# Reshaping a minibinder for a nucleotidyltransferase domain

A leucine on one of the target's helices sits where several binder helices meet, with hydrophobic side chains around it and a glutamate reaching for its backbone. It belongs to a polymerase beta nucleotidyltransferase domain-containing protein from Lactobacillaceae, and its partner here is an 81-residue minibinder. All structures and binding effects below are computed, not measured, and may be mistaken.

Target sequence: MIYSIEEISRRIKPIAKKYQISAMYLYGSYARGDATEHSDIDLAYKREGSLVRGLLKMSSLKMDLEQVLEKDVDIVPLESFEEPIIQQRHPRYIKNVKVSEVPIYVA

Starting binder: SLKEIFKYLEKEEKELYYYLLIFHPGFVFKLIKIVEEEFEKVKSEEDVLELIKIVKEKFKDDPETFYIVLMAIIELVEERN

Predicted starting complex, target first:
């Protein structure tokens, strides 16, 4: 099954509220429109202001998202894409994420 | 304090931490599940220190695994307090 962006947004909304997340973005193959049935759903969440500040809460968030989406989910803090060392060493990857990312939740 | 050590480690290993999350998230989250399971057996400060000692020896040649596991242990300790 390949979800539409609208269906992903609908399913994740209660989870984003539970964790007090102010923004979530879709990136990767789903954001580009080239996902397959085997594609993971790649999500970035705004860490600042949220309850998801460490690895344990990220693990909980990942599990909750996988439950409502019934697919494998990769999550990362949105702020990680702004880290200077990551931008310095992986500039094309970060550029590609920024060009294609799609907001799917805004509080 | 543990919080000061955690801040120091995060600053020194920031690239590795974010790199693993961005490019190897499955590895990170599998490790966290293992640590959570083992931490259920931990009941005292002495148990925490023993766990850290075991982890340090077990992963002495694998700094990527060691730092993720150590960070997870510290977070678990902080949640109990």
């Amino acid at each position: 099954m390949i979800y539409s962006i609208e269906e992903i947004s609908r399913r994740i909304k209660p989870i984003a509220k539970k964790y007090q997340i102010s923004a979530m973005y879709l990136y990767g193959s789903y954001a580009r429109g080239d996902a397959t049935e085997h594609s993971d759903i790649d999500l970035a969440y705004k860490r600042e202001g949220s309850l998801v500040r460490g690895l344990l809460k990220m693990s909980s968030l990942k599990m909750d998202l996988e439950q409502v989406l019934e697919k494998d989910v990769d999550i990362v803090p949105l702020e990680s894409f702004e880290e200077p060392i990551i931008q310095q060493r992986h500039p094309r990857y970060i550029k590609n994420v920024k060009v294609s990312e799609v907001p799917i939740y805004v509080a | 304090s543990l919080k000061e050590i955690f801040k120091y480690l995060e600053k020194e290993e920031k690239e590795l931490y974010y790199y693993l999350l961005i490019f190897h998230p499955g590895f990170v989250f599998k490790l966290i599940k293992i640590v959570e399971e083992e931490f259920e057996k931990v009941k005292s400060e002495e148990d925490v220190l023993e766990l850290i000692k075991i982890v340090k020896e077990k992963f002495k040649d694998d700094p990527e695994t060691f730092y993720i596991v150590l960070m997870a242990i510290i977070e678990l300790v902080e949640e109990r307090n």

That leucine is the target's L55. At the outset, the binder's helices 2 and 4 cover much of the stretch from G54 to K62, while helix 1 runs from L55 to a second patch around the target's F81, I86 and Y93. Each round makes one or two swaps in the parent sequence, the best binder so far, and is compared with it.

Round 1. With Y19R in helix 1, the binder is predicted to bind much better. The tyrosine rests against the target's H90, whereas the arginine only grazes H90 and I86, and the binder's K14 loses its salt bridge to the target's E83. These thinner contacts do not explain the gain, though a flexible, polar side chain may suit this spot better than a bulky ring. R19 joins the parent sequence.

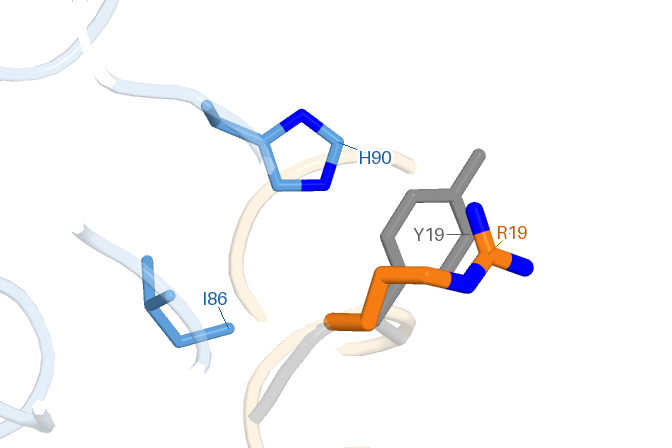
Y19R beside the target's I86 and H90, with the old side chain in gray, the new one in orange and target residues in blue. The close-ups each come from a single predicted structure, whose polar contacts are dashed; the discussion ignores those that don't recur across predictions.

Round 2. F29Y adds a hydroxyl to a ring in helix 2, and computed binding goes down. Both rings lie against the target's M58, S59, K62 and I75, and the tyrosine also forms a hydrogen bond to the backbone of I75. That bond may not repay the cost of taking the hydroxyl out of water. F29 stays.

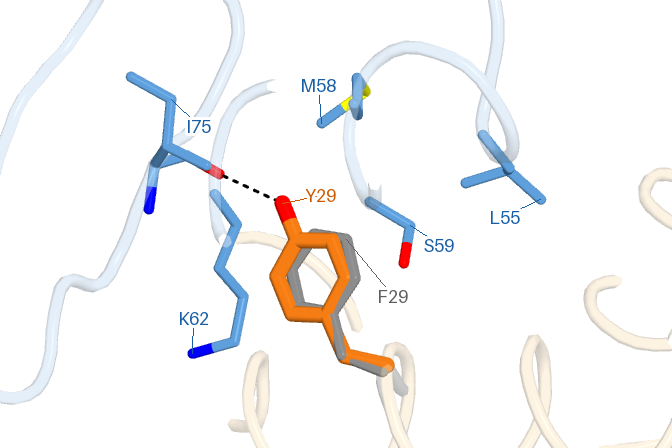
F29Y with the target's M58, S59, K62 and I75.

Round 3. Y17R in helix 1 and I32N in helix 2 together are predicted to bind far more weakly. Both original residues touch the target's L55, and the new design has no reliable placement on the target. Surrounding a leucine with charged and polar groups plausibly spoils its hydrophobic cover, but either swap could be responsible. Neither is kept.

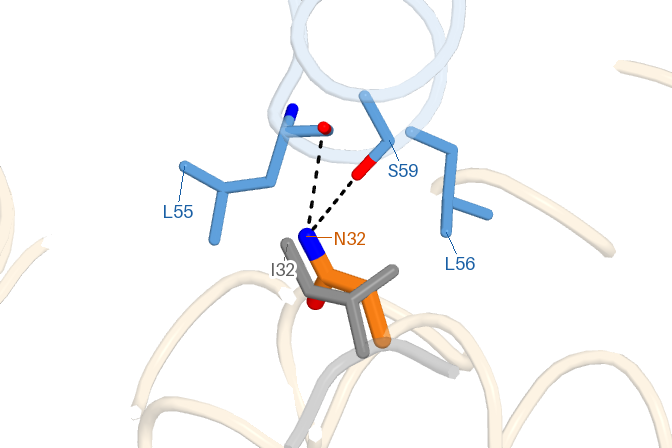
I32N near the target's L55, L56 and S59.

Round 4. Pairing P25R in helix 2 with I68F in helix 4 sends computed binding sharply down. In the parent sequence, P25 sits against the target's D74 and I68 brushes L55. An arginine might seem a natural partner for the aspartate, yet the modelled complex becomes too uncertain to read. Both replacements are larger, so crowding at either position is possible. The pair is dropped.

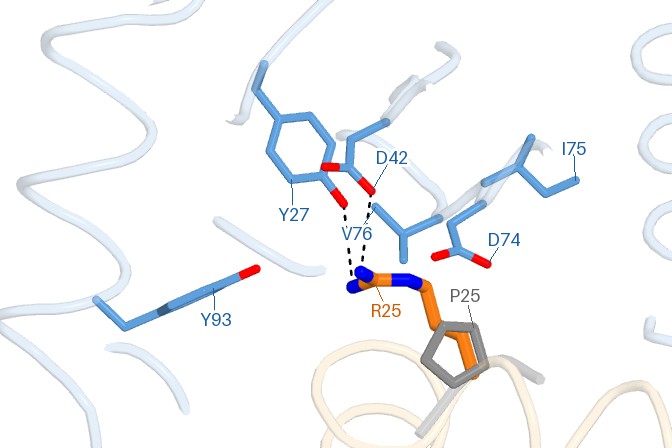
P25R with the target's D42, D74, I75 and V76.

Round 5. Y17M in helix 1 and T65A in helix 4 leave predicted binding about the same. Methionine takes over the tyrosine's contact with the target's L55, and position 65 has no lasting contact in either form. Elsewhere, the binder's K14 regains its salt bridge, Y18 reaches the target's P77, and I22 loses touch with I86. Position 17 appears not to need a ring, but the parent sequence stands.

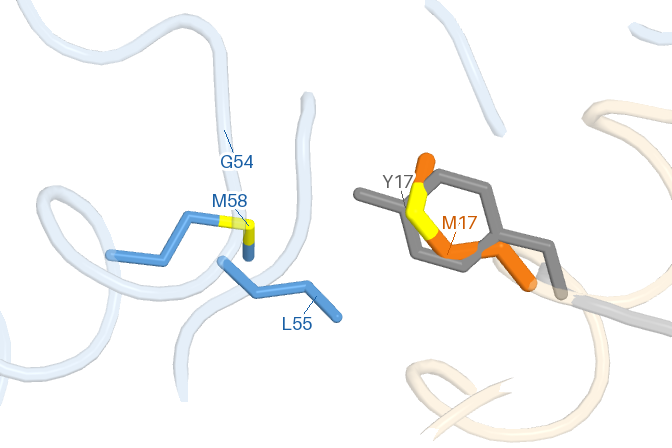
Y17M beside the target's G54, L55 and M58.

Round 6. I22M, in helix 1, is predicted to bind much worse. The isoleucine nestles among the target's S80, F81, I86 and Y93, and methionine keeps the hydrophobic partners but loses S80. New contacts from the binder's K14, Y18 and R19 do not compensate. A compact, branched side chain probably fits this pocket better than a long, flexible one, and I22 remains.

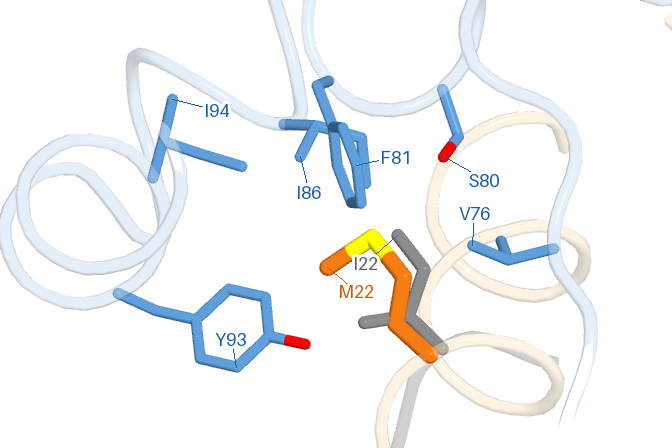
I22M among the target's S80, F81, I86 and Y93.

Round 7. Computed binding falls steeply with F23Y in helix 1 and E75M in helix 4. The binder's F23 normally meets the target's H90 and Y93, while E75 lies along G54, L55 and L56 and hydrogen-bonds to the backbone of the two leucines. The variant finds no dependable position. Methionine cannot match those bonds, which is a likely cause, although the new hydroxyl at 23 may contribute. Both swaps are discarded.

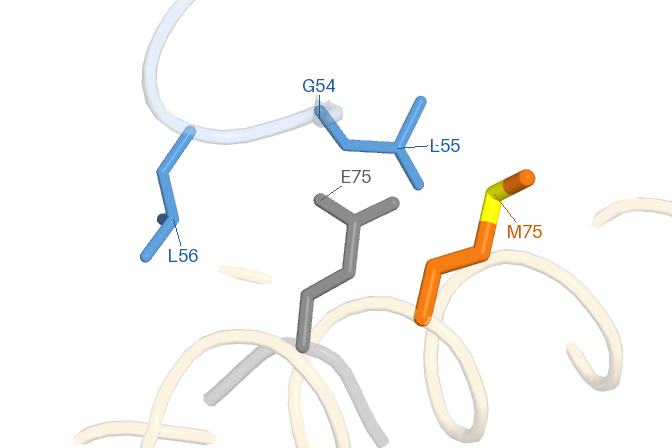
E75M next to the target's G54, L55 and L56.

Round 8. The combination of F29M and E75D is predicted to bind far more weakly. Methionine still reaches the target's M58, S59 and K62, but not I75. Aspartate, a carbon shorter than glutamate, keeps the hydrogen bond to the L55 backbone and loses the one to L56, along with the contact with G54. The returning K14 salt bridge is no rescue. Both positions give something up, so the blame cannot be assigned, and neither swap stays.

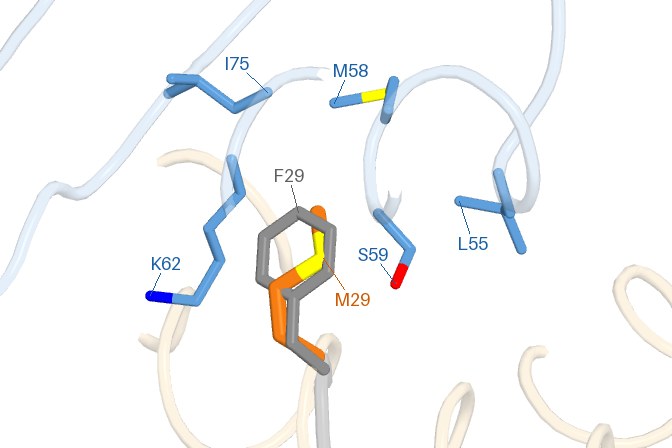
F29M with the target's M58, S59, K62 and I75.

Round 9. After I22F, computed binding goes down by a wide margin. The ring keeps all of the isoleucine's partners and adds the target's V76, while the binder's K14 pairs with E83 and E15 hydrogen-bonds to H90. The contacts alone would suggest an improvement. Perhaps the ring is too bulky to let helix 1 seat comfortably. The parent sequence keeps I22.

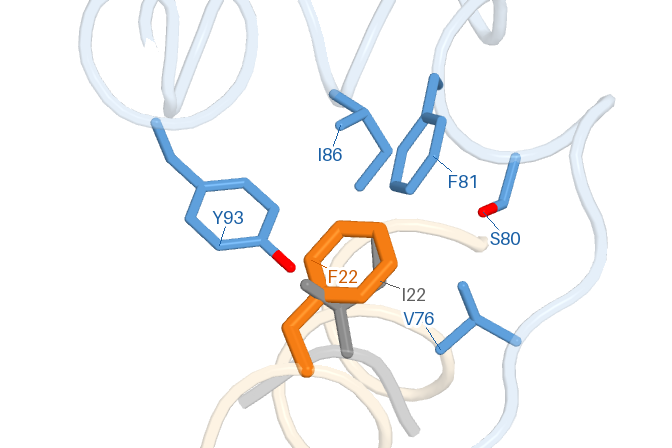
I22F among the target's V76, S80, F81, I86 and Y93.

Round 10. I22L is predicted to bind worse. Leucine gains the target's V76 but loses Y93, and the binder's neighbouring L21 picks up P77. Since leucine and isoleucine are the same size and differ in where they branch, the pocket seems to select for shape as well as volume. The swap is not carried forward.

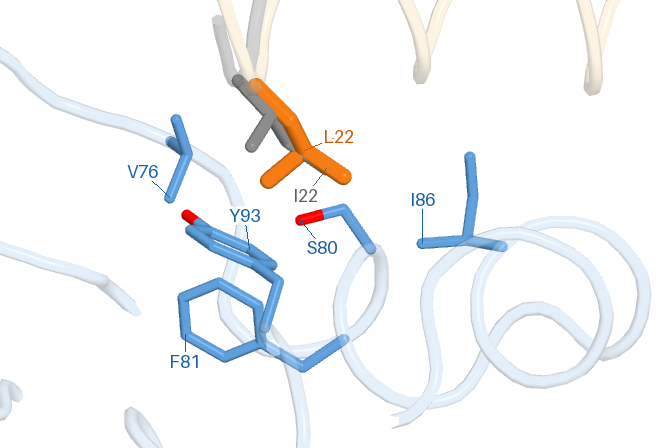
I22L with the target's V76, S80, F81, I86 and Y93.

Round 11. Reversing a charge with E75R makes predicted binding much weaker. The glutamate's hold on the target's L55 and L56 gives way to a complex that cannot be modelled with confidence. Backbone NH groups at the start of a helix favor a hydrogen-bond acceptor, which arginine does not offer. A need for a well-placed carboxylate would also fit the methionine and aspartate variants. E75 stays.

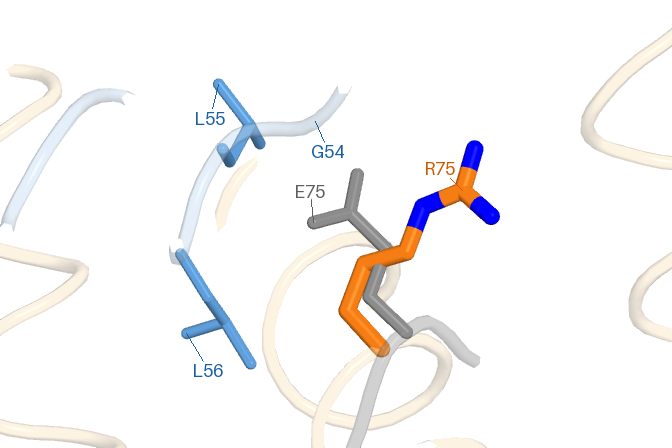
E75R beside the target's G54, L55 and L56.

Round 12. With E15V and Y17F, both in helix 1, computed binding is essentially unchanged. Valine still touches the target's I85 but gives up the glutamate's salt bridge to R89, and phenylalanine does not hold the tyrosine's contact with L55. Unless the swaps offset each other, neither interaction seems to matter much. The parent sequence is left alone.

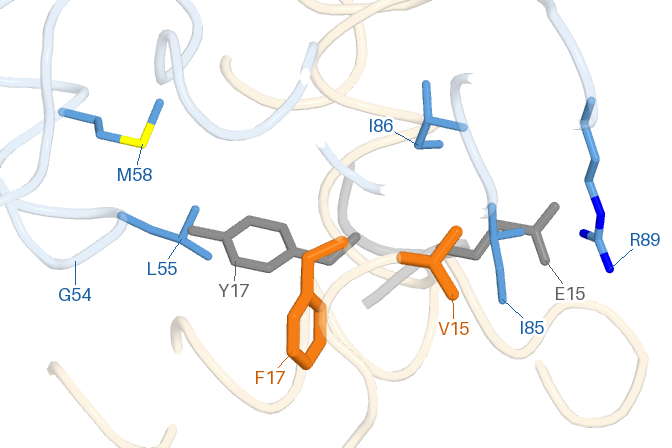
E15V and Y17F with the target's L55, I85 and R89.

Round 13. M71K, in helix 4, is predicted to bind more tightly. Methionine only skims the target's L55, whereas lysine settles against it. Lysine's hydrocarbon stem can plausibly cover the leucine while its charged tip stays in water. K71 enters the parent sequence.

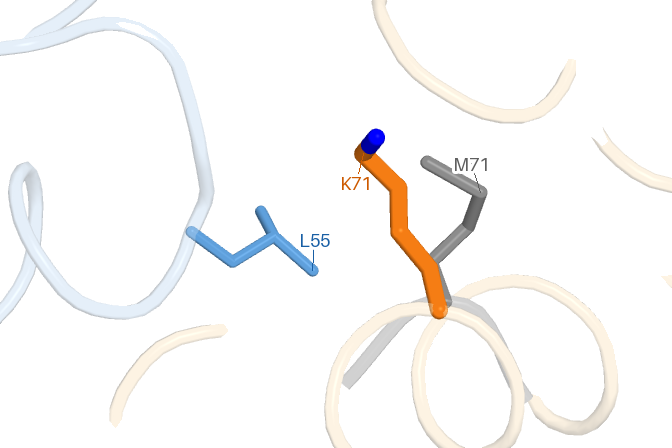
M71K beside the target's L55.

Round 14. E15K and K71R come next, and computed binding goes up. The binder's E15 had touched the target's I85, I86 and R89, with a salt bridge to R89; the lysine merely brushes I85. R71 stays against L55 and adds a hydrogen bond to the backbone of the target's R53, though it comes close to the like charge of R47. The binder's E13 now forms a salt bridge with R47, perhaps easing that repulsion, and E36 leaves L56. The backbone bond is an appealing explanation, but neither swap is tested alone. Both are carried forward.

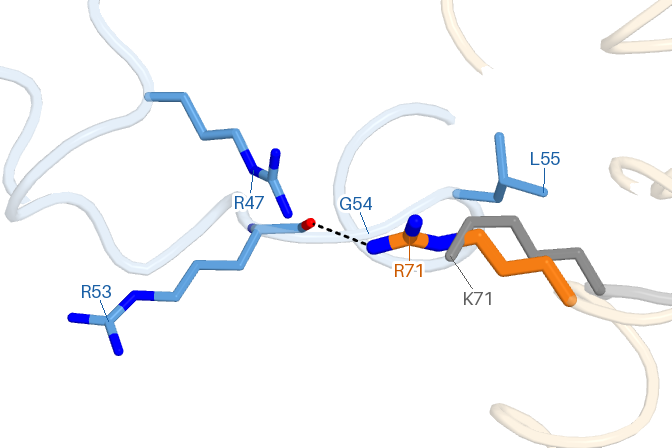
K71R with the target's R47, R53, G54 and L55.

Round 15. A binder carrying R19H and I22V is predicted to bind much worse. Histidine engages more closely than arginine, leaning on the target's I86 and hydrogen-bonding to H90, and the binder's F23 also reaches I86. The smaller valine, however, loses F81 and I86 and only skirts V76, S80 and Y93. An underfilled pocket would fit the other results at 22, though H19 may share the cost. Both are dropped.

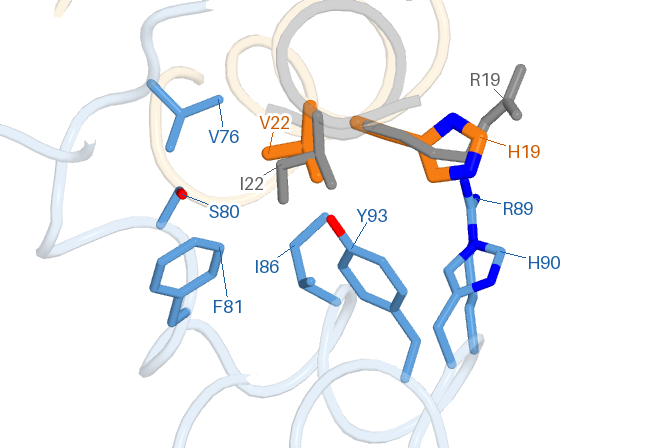
I22V and R19H with the target's F81, I86, H90 and Y93.

Round 16. Y18T in helix 1 lowers computed binding. In the current parent sequence, the tyrosine spans the target's P77, S80, E83 and I86 and hydrogen-bonds to R47. Threonine loses P77 and R47, apparently too short to reach them. The binder's E13 also loses its salt bridge, although R71 is no longer near R47 and E36 returns to L56. Y18 stays.

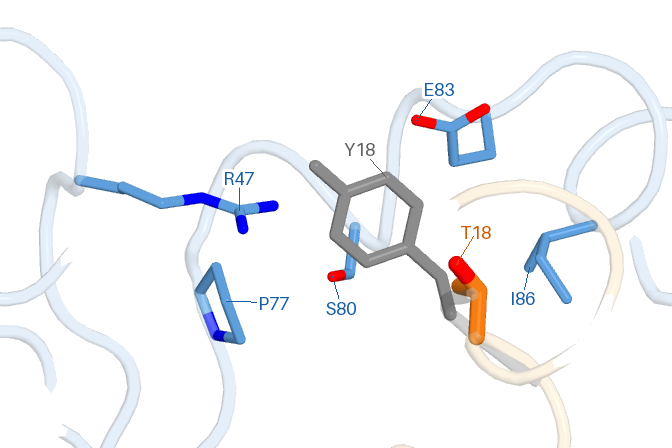
Y18T with the target's R47, P77, S80, E83 and I86.

The best design is the one from round 14, which differs from the start by E15K, Y19R and M71R. It is predicted to bind far better than the starting binder, and its interface is modelled with confidence.

Final binder: SLKEIFKYLEKEEKKLYYRLLIFHPGFVFKLIKIVEEEFEKVKSEEDVLELIKIVKEKFKDDPETFYIVLRAIIELVEERN

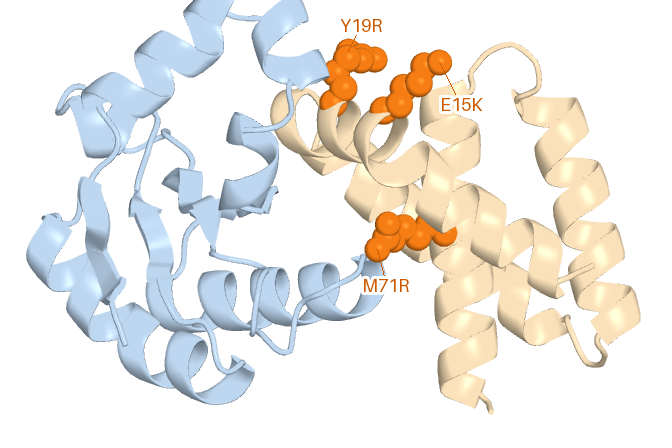
The final complex, with the target in pale blue, the binder in pale orange and the side chains changed by E15K, Y19R and M71R as orange spheres.

For this target, the predictions favor a binder that holds two patches. At the first, the binder's E75 accepts hydrogen bonds from the backbone of the target's L55 and L56, while I32, I68 and L76 provide hydrophobic cover for those leucines. Position 71 suits a long, basic side chain that lies along L55, with arginine also reaching the R53 backbone. Nearby, position 29 does best with a plain phenylalanine against the target's M58 and I75.

At the second patch, the predictions favor isoleucine at binder position 22, in the pocket lined by the target's S80, F81, I86 and Y93. They also favor a tyrosine at 18 that can reach P77 and R47, and arginine over tyrosine at 19. Positions 15 and 17 look more forgiving. The changes to avoid are resizing or reshaping I22, replacing E75, adding a hydroxyl to F29 and shortening Y18. Extra contacts alone are a poor guide, since several swaps gain them and are still predicted to bind worse.